User: The target is the DUF1828 domain-containing protein from Flavonifractor sp. An82.

Target sequence: MKRGSLMKSTDMKIVEIAEAQGWGVSIIDGEYEFETYSPAGEDFIFSIPTNDDPSYVVGSIINYADSFDVDEHVELWIGGRGQNGIPSSIRELVEDAEEIKSMLDDLAEAMRKLVHKEW

Starting minibinder: MSEEDRRLASLLVRLARRLLEAAGVDPEETERKVENFVRGMELLRRLNGGNMSAVIDVVMDASPDEFAELVSKGSPDEPLDFMERVKRRR

Computed backbone of the complex, before any changes:
């Protein structure tokens, strides 16, 4: 095989950017699965369908991040809260959700830069 | 009252409703308990010289279990005991 095929695909760049920002990325059953931990130690995961056109994947990541609502996340958490006492206060729960939003916003910004570079 | 206080107060009411719904409380009792929670916060505001920010601050420092207890009881007298417990921890 010729070494001239070392150019990275856009799919590889998506994964590389997310991993550089601290996200674990897997492909499971036709979806990218992005995983990270909040400051309080909550395992946060979201999934984006794969697509033959990687611009739809990038757009979907940006849309997910932009639609993430801190208050909605807190509401869903409190409705299903676990046994381990994490977070330890309503304030910590809100602050943790705000950090998740910040991490998603950073990912979306990196994806917007990829859009401008590639398209 | 600041915009952040309005946001947090609204959030706390929605959290109270979500907790009751998750616990299987029927809709009529849910709304009655939510109304009692709101009245309790207003009572605390009046007892704190109209300072709703101080009330919100105390409730926000509660653990999820303490918050659930406050919401489930629905008694006007519970907010005073609740404030004292959380304040002692701060």
């Amino acid at each position: 095989m010729k070494r001239g095929s070392l150019m990275k695909s856009t799919d590889m760049k998506i994964v590389e950017i997310a991993e550089a920002q601290g996200w674990g990325v897997s492909i499971i059953d036709g979806e990218y699965e992005f995983e990270t931990y909040s400051p309080a130690g909550e395992d946060f995961i979201f999934s984006i369908p794969t697509n033959d056109d990687p611009s739809y994947v990038v757009g979907s990541i940006i849309n997910y991040a932009d639609s993430f609502d801190v208050d909605e996340h807190v509401e869903l958490w409190i409705g299903g809260r676990g046994q381990n006492g994490i977070p330890s206060s309503i304030r910590e729960l809100v602050e943790d959700a705000e950090e998740i939003k910040s991490m998603l916003d950073d990912l979306a910004e990196a994806m917007r830069k990829l859009v401008h570079k590639e398209w | 009252m600041s915009e952040e206080d309005r946001r947090l107060a609204s959030l706390l009411v929605r959290l109270a409703r979500r907790l009751l719904e998750a616990a299987g409380v029927d809709p009529e009792e849910t709304e009655r308990k939510v109304e009692n929670f709101v009245r309790g916060m207003e009572l605390l505001r009046r007892l704190n010289g109209g300072n709703m920010s101080a009330v919100i601050d105390v409730v926000m420092d509660a653990s999820p279990d303490e918050f659930a207890e406050l919401v489930s009881k629905g008694s006007p007298d519970e907010p005073l005991d609740f404030m004292e417990r959380v304040k002692r921890r701060r």

All structures and binding changes here come from computer prediction, with nothing measured in a lab.

What do the binder edits R14Q and A22E do?

Model: The pair is computed to be unfavorable. In the binder's first helix, R14 forms salt bridges with the target's D71 and E75, whereas neutral Q14 only rests against E75. Binder R18 loses its bridge to E75 too, while E22 touches target G79 as alanine does. Weaker charge pairing may be the cost. The starting design remains the template.

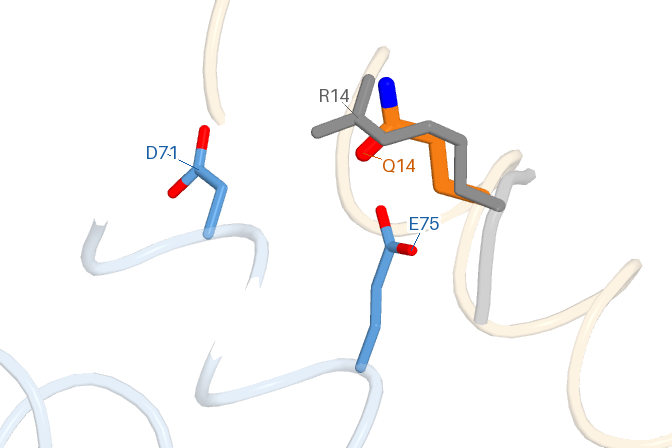
R14Q beside target D71 and E75, with the old side chain gray, the new one orange and target residues blue. The close-ups each come from a single predicted structure, whose polar contacts are dashed; the discussion ignores those that don't recur across predictions.

User: What about R18A, A62F, P64I and S72A?

Model: This variant is computed to be favorable and becomes the template. In the binder's fourth helix, P64 contacts the target's W77 and S89, while I64 reaches W77, I78, R81 and I90. Loop residue 62 keeps its backbone hydrogen bond to target I90, and position 72 has no steady contact either way. Fuller hydrophobic packing may outweigh the lost salt bridges from binder R18 to target E75 and binder R14 to target D71, though no edit is tested alone.

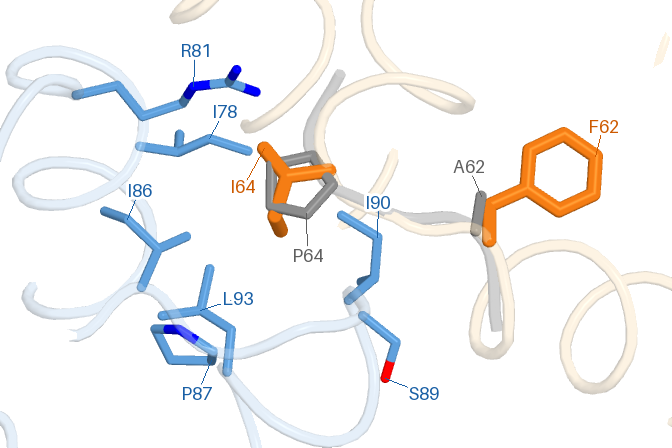
P64I and A62F with target I78, R81, S89 and I90.

User: And R7S, L19E, D57Y and D61Y?

Model: These are computed to be strongly unfavorable, and no reliable binding arrangement emerges. In the template, R7 pairs with the target's D71 and E98, D57 and D61 pair with its R91, and L19 lies against its I78. Removing those charges while placing an acid beside a hydrophobic side chain could explain the result.

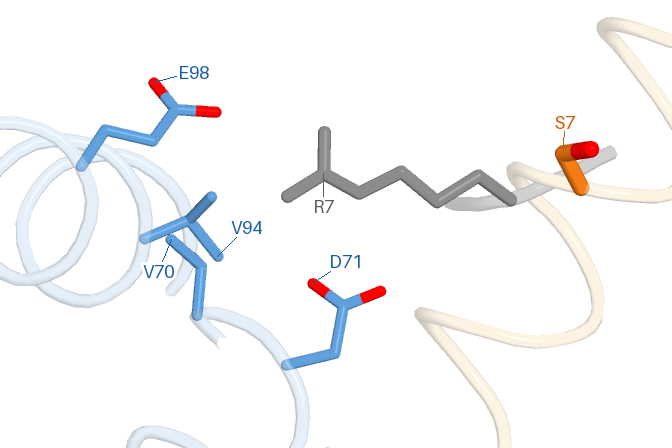
R7S laid onto the template's pose, near target D71 and E98.

User: How do R14Q and A22G fare?

Model: They are computed to be unfavorable, so the template stands. Q14 again touches the target's E75 without a salt bridge, and G22 only grazes its G79. Binder I64 also slips off target I78. Both variants with Q14 suggest that the positive charge helps, but each also alters position 22.

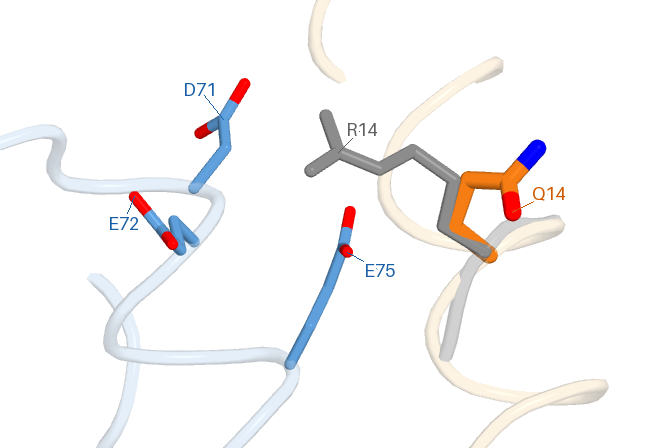
R14Q near target D71, E72 and E75.

User: What happens with D57R and F67V?

Model: The combination is computed to be unfavorable. In the binder's third helix, R57 keeps a backbone hydrogen bond with the target's R91 but replaces a salt bridge with a like charge. V67 still meets target I90, though with a smaller side chain than phenylalanine. Either change could be responsible.

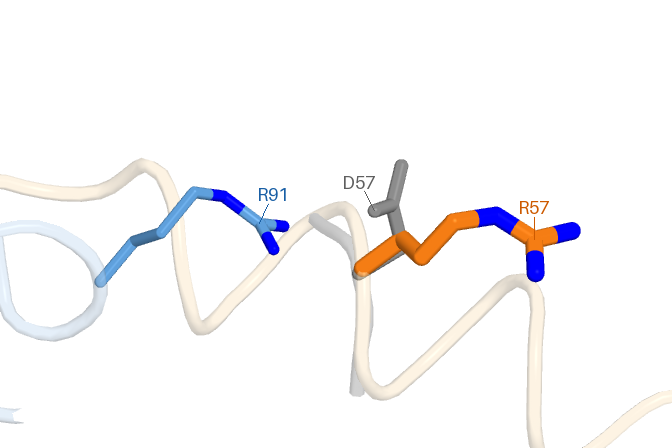
D57R beside target R91.

User: What of R14M, L19I, D57S and D61E?

Model: Their effect is computed to be strongly unfavorable. M14 touches the target's E75 but cannot pair with its charge, and S57 gives up both the salt bridge and the hydrogen bond to target R91. I19 retains contact with target I78, and E61 still bridges to R91. The lost polar interactions are plausible causes.

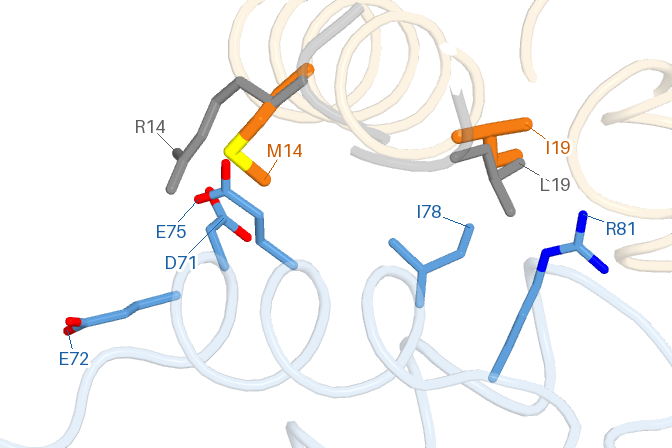
R14M and L19I with target D71, E75 and I78.

User: Suppose the edits are I64F and F67L.

Model: That variant is computed to be strongly unfavorable. F64 keeps the target's W77, I78 and I90, leaves R81, and adds S88, S89 and L93, while L67 still touches I90. Binder A22 loses target G79, and binder D65 loses its bridge to target R81. The contacts don't readily explain so large a drop, though the ring at 64 may be too bulky.

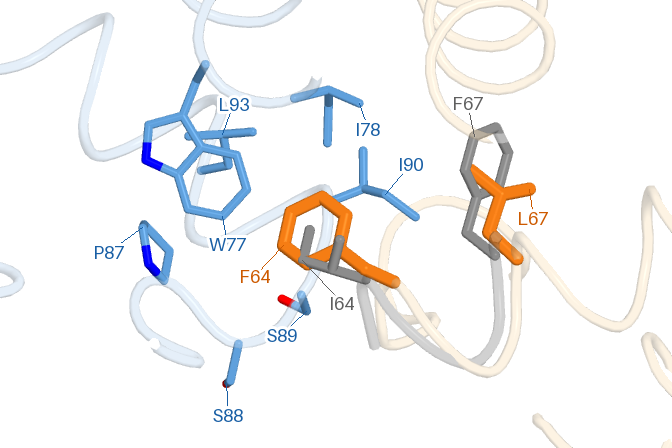
I64F and F67L among target W77, I78, S89, I90 and L93.

User: How about D57N, D61T, F62L and D65N?

Model: This set is computed to be about neutral, and the template is kept. N57 and N65 trade salt bridges for hydrogen bonds to the target's R91 and R81, respectively. T61 loses its bridge to R91, and L62 preserves the backbone bond to target I90. These acids therefore seem replaceable, perhaps provided hydrogen bonding persists.

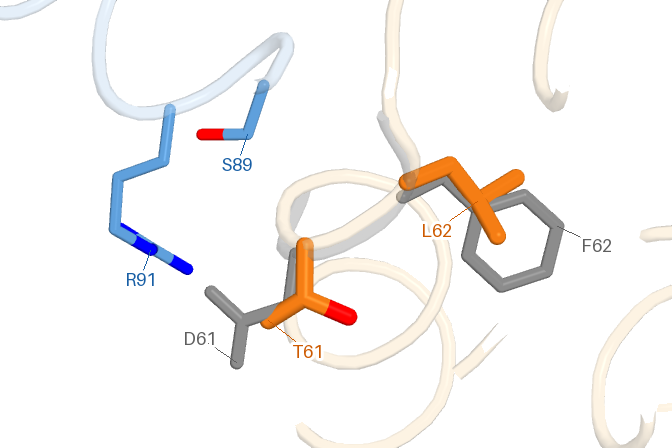
F62L and D61T near target S89 and R91.

User: What do L15K, A22L, V59T and M60A give?

Model: The outcome is computed to be strongly unfavorable, with no dependable placement of the binder. In the template, L15 nestles among the target's V74, E75, I78 and I90, and M60 covers its I90, R91 and V94. A22 touches target G79, and V59 just brushes I90. Putting a charge at 15 and shortening 60 probably disrupts the hydrophobic center of the interface.

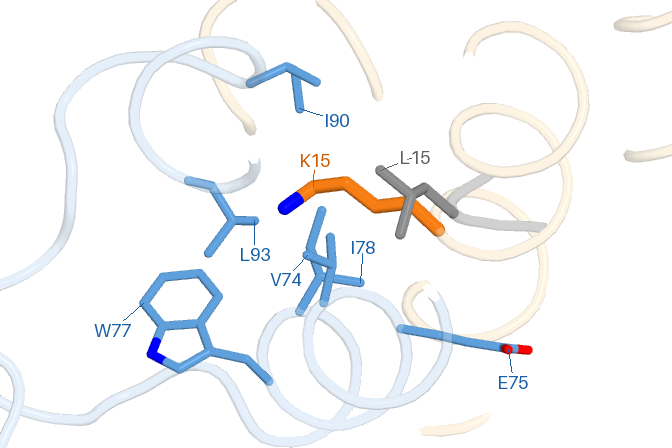
L15K laid onto the template's pose, among target V74, E75, I78 and I90.

User: And R7F with L15A?

Model: Together they are computed to be strongly unfavorable. F7 rests on the target's D71 but loses the salt bridges to D71 and E98. A15 hardly reaches target I78 and gives up leucine's other contacts, probably leaving a gap. Binder R14 regains its bridge to D71, which apparently cannot compensate.

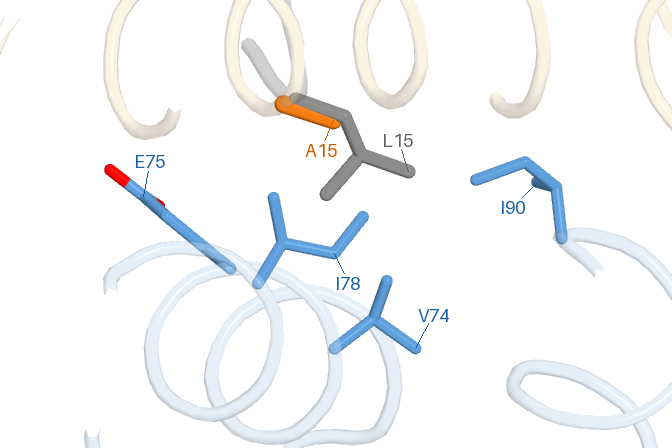
L15A facing target V74, E75, I78 and I90.

User: What about L11A and R14N?

Model: This pair is computed to be strongly unfavorable, and the predicted arrangement is too uncertain to read contacts from. The template's L11 lies against target D71, and its R14 pairs with target E75. Shortening both may leave the binder's first helix poorly anchored.

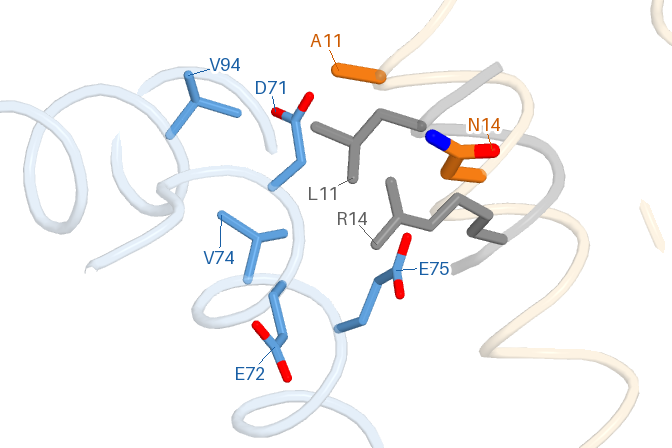
R14N and L11A near target D71, V74 and E75.

User: How does R14N do alongside V59R, D61Q and F67V?

Model: It is computed to be strongly unfavorable in this company. N14 exchanges the salt bridge to the target's E75 for a hydrogen bond, and Q61 loses the bridge to its R91. R59, like valine, scarcely meets target I90, while V67 still touches it. An earlier variant tolerates losing the charge at 61, so suspicion falls more on the other edits.

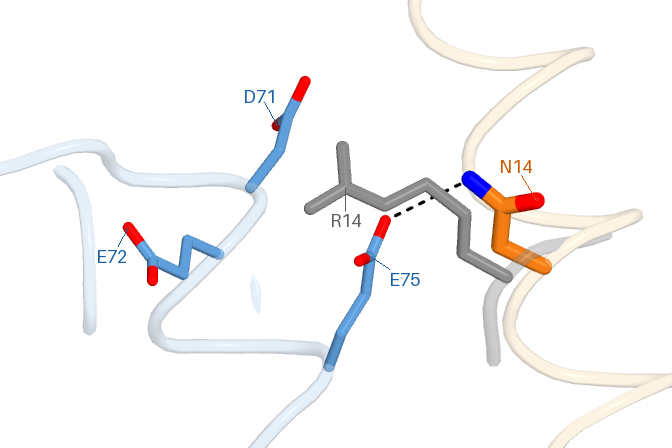
R14N beside target D71, E72 and E75.

User: What do R39E and A68F do?

Model: They are computed to be favorable, making this variant the template. Position 39, in the binder's second helix, has no steady target contact before or after. A68 grazes the target's R81, whereas F68 makes no lasting contact, and binder I64 and D65 both lose R81. The contacts don't explain the gain, which might arise within the binder itself.

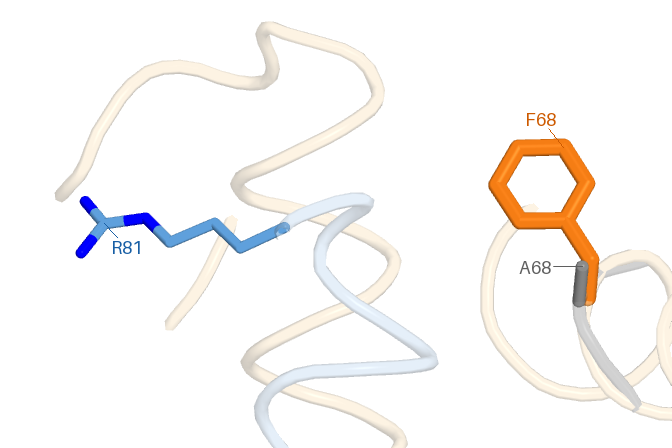
A68F with target R81.

User: What about A9Y, L15I, M60Q and F62A?

Model: The group is computed to be unfavorable. Q60 keeps methionine's backbone hydrogen bonds to the target's I90 and R91 but no longer packs against I90 or V94. I15 holds target V74 and I78 while losing E75 and I90. A62 retains its backbone bond, and position 9 stays out of contact. Poorer coverage of I90 is a likely cause.

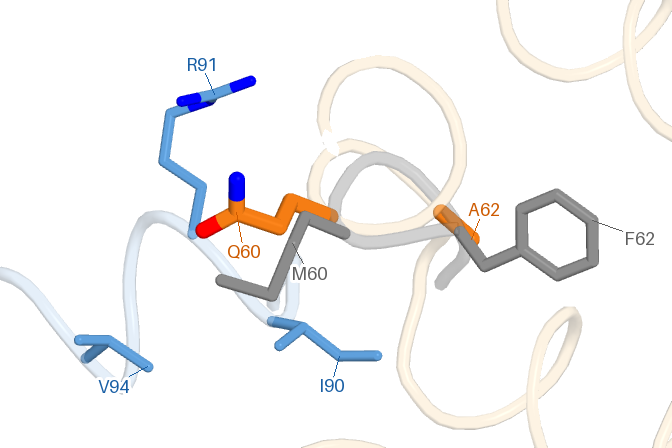
M60Q and F62A near target I90, R91 and V94.

User: And L11Y, L19I, A22G and D61E?

Model: These edits are computed to be unfavorable. Y11 adds the target's V74 to its D71 contact, but binder R7 loses its bridges to target D71 and E98, and binder L15 leaves target I90. I19 and E61 keep their partners, while G22 draws away from target G79. The larger ring at 11 may disturb its neighbors.

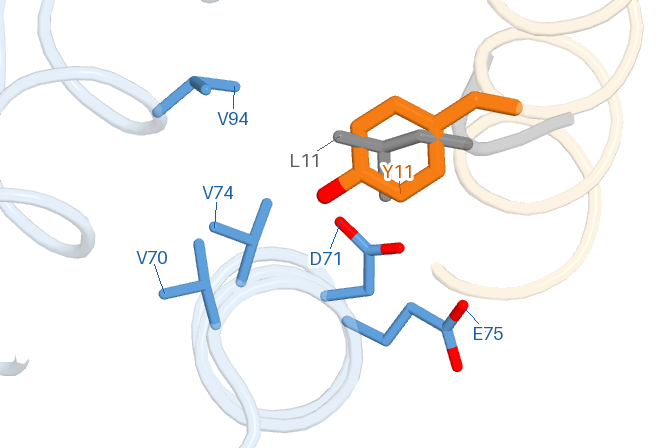
L11Y near target D71, V74 and E75.

User: How do R14K, A22N, F62H and I64V turn out?

Model: This variant is computed to be unfavorable. Although positive, K14 makes no salt bridge to the target's E75, so arginine's reach may matter. V64 keeps target I78 but loses W77 and I90, suggesting it is too small. N22 has little contact with target G79, and H62 maintains the backbone bond to I90.

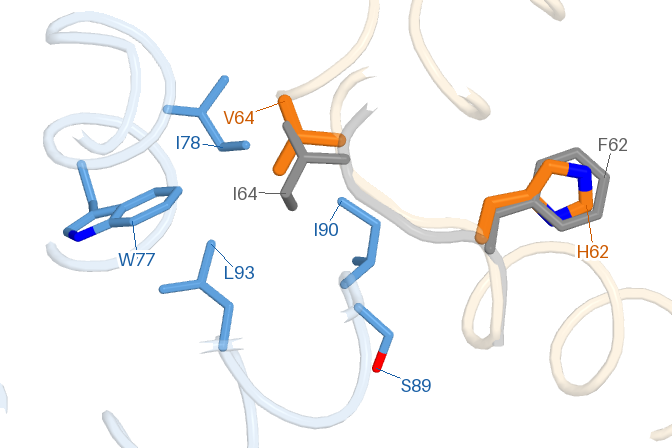
I64V and F62H with target W77, I78 and I90.

User: What happens with A9S and M60Q?

Model: The result is computed to be unfavorable. Position 9 has no steady target contact in either form, which points toward M60Q. Glutamine again preserves the backbone bonds but loses packing on the target's I90 and V94. Its polar amide probably suits that greasy surface less well than methionine does.

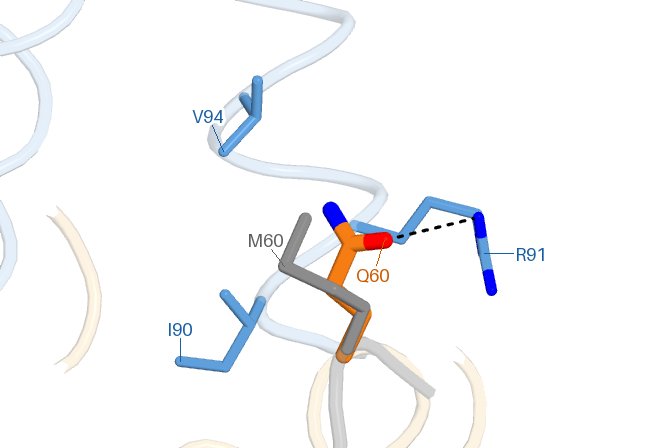
M60Q facing target I90, R91 and V94.

User: And M60Q with L19A?

Model: That pairing is also computed to be unfavorable. Q60 shows the same losses, and A19 barely reaches the target's I78, which leucine covers. Binder A18 and F68 pick up contact with I78, apparently without making up the difference.

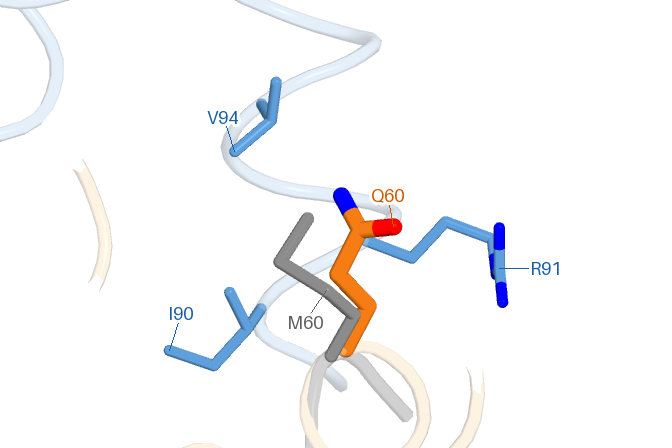
M60Q with target I90, R91 and V94.

User: What about R7K, L11I, L12P and L15I?

Model: They are computed to be strongly unfavorable. K7 loses the target's D71 and E98, I11 leaves D71, and I15 loses target E75. P12 gives up a faint contact with target I90, and binder M60 loses its backbone bond to that residue. Proline lacks the backbone hydrogen a helix needs, so it may distort this stretch.

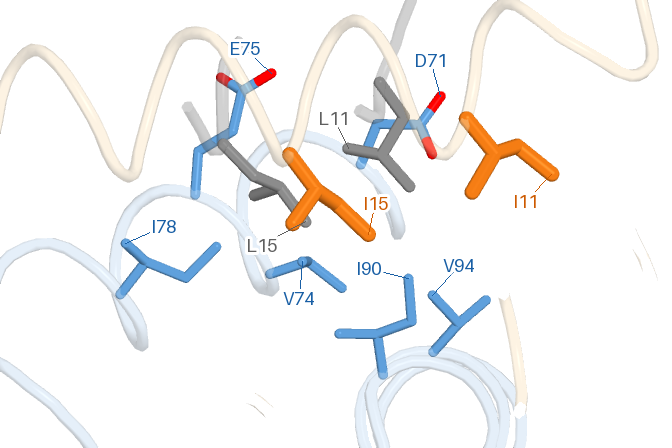
L15I and L11I near target D71, V74, E75, I78 and I90.

User: Which design is best overall, and what does this target want?

Model: The best predicted binder carries R18A, R39E, A62F, P64I, A68F and S72A, and its interface is modelled with confidence.

Final sequence: MSEEDRRLASLLVRLARALLEAAGVDPEETERKVENFVEGMELLRRLNGGNMSAVIDVVMDFSIDEFFELVAKGSPDEPLDFMERVKRRR

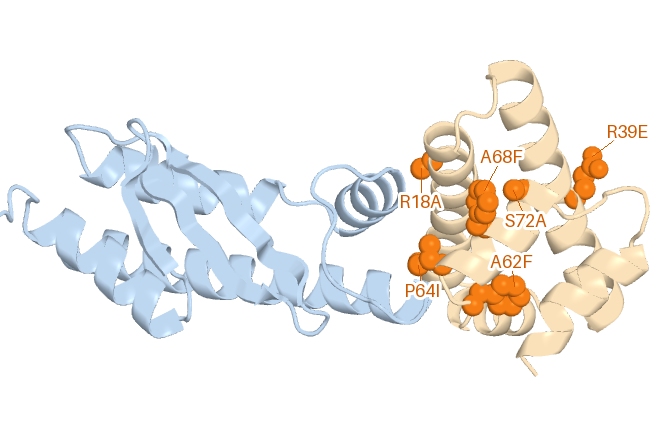
The final complex, with the target pale blue, the binder pale orange and side chains that differ from the start as orange spheres.

The predictions favor well-fitted hydrophobic side chains over the target's V74, W77, I78, I90 and V94, supplied by binder L15, L19, M60, I64 and F67. Backbone hydrogen bonds from binder positions 60 and 62 hold the target's I90 and R91. They also favor arginine at binder positions 7 and 14, facing the target's acidic D71, E98 and E75, with leucine at 11 and alanine at 22. Opposite target R91, binder position 57 seems to need an acid or an amide, while 61 looks more flexible.

Most edits come in groups, so individual assignments are inferences. Within that limit, the predictions argue against shrinking the hydrophobic anchors or making them polar, replacing the arginines at 7 and 14 even with lysine, and placing aromatic rings at 11 or 64, a positive charge at 57, or proline within the first helix.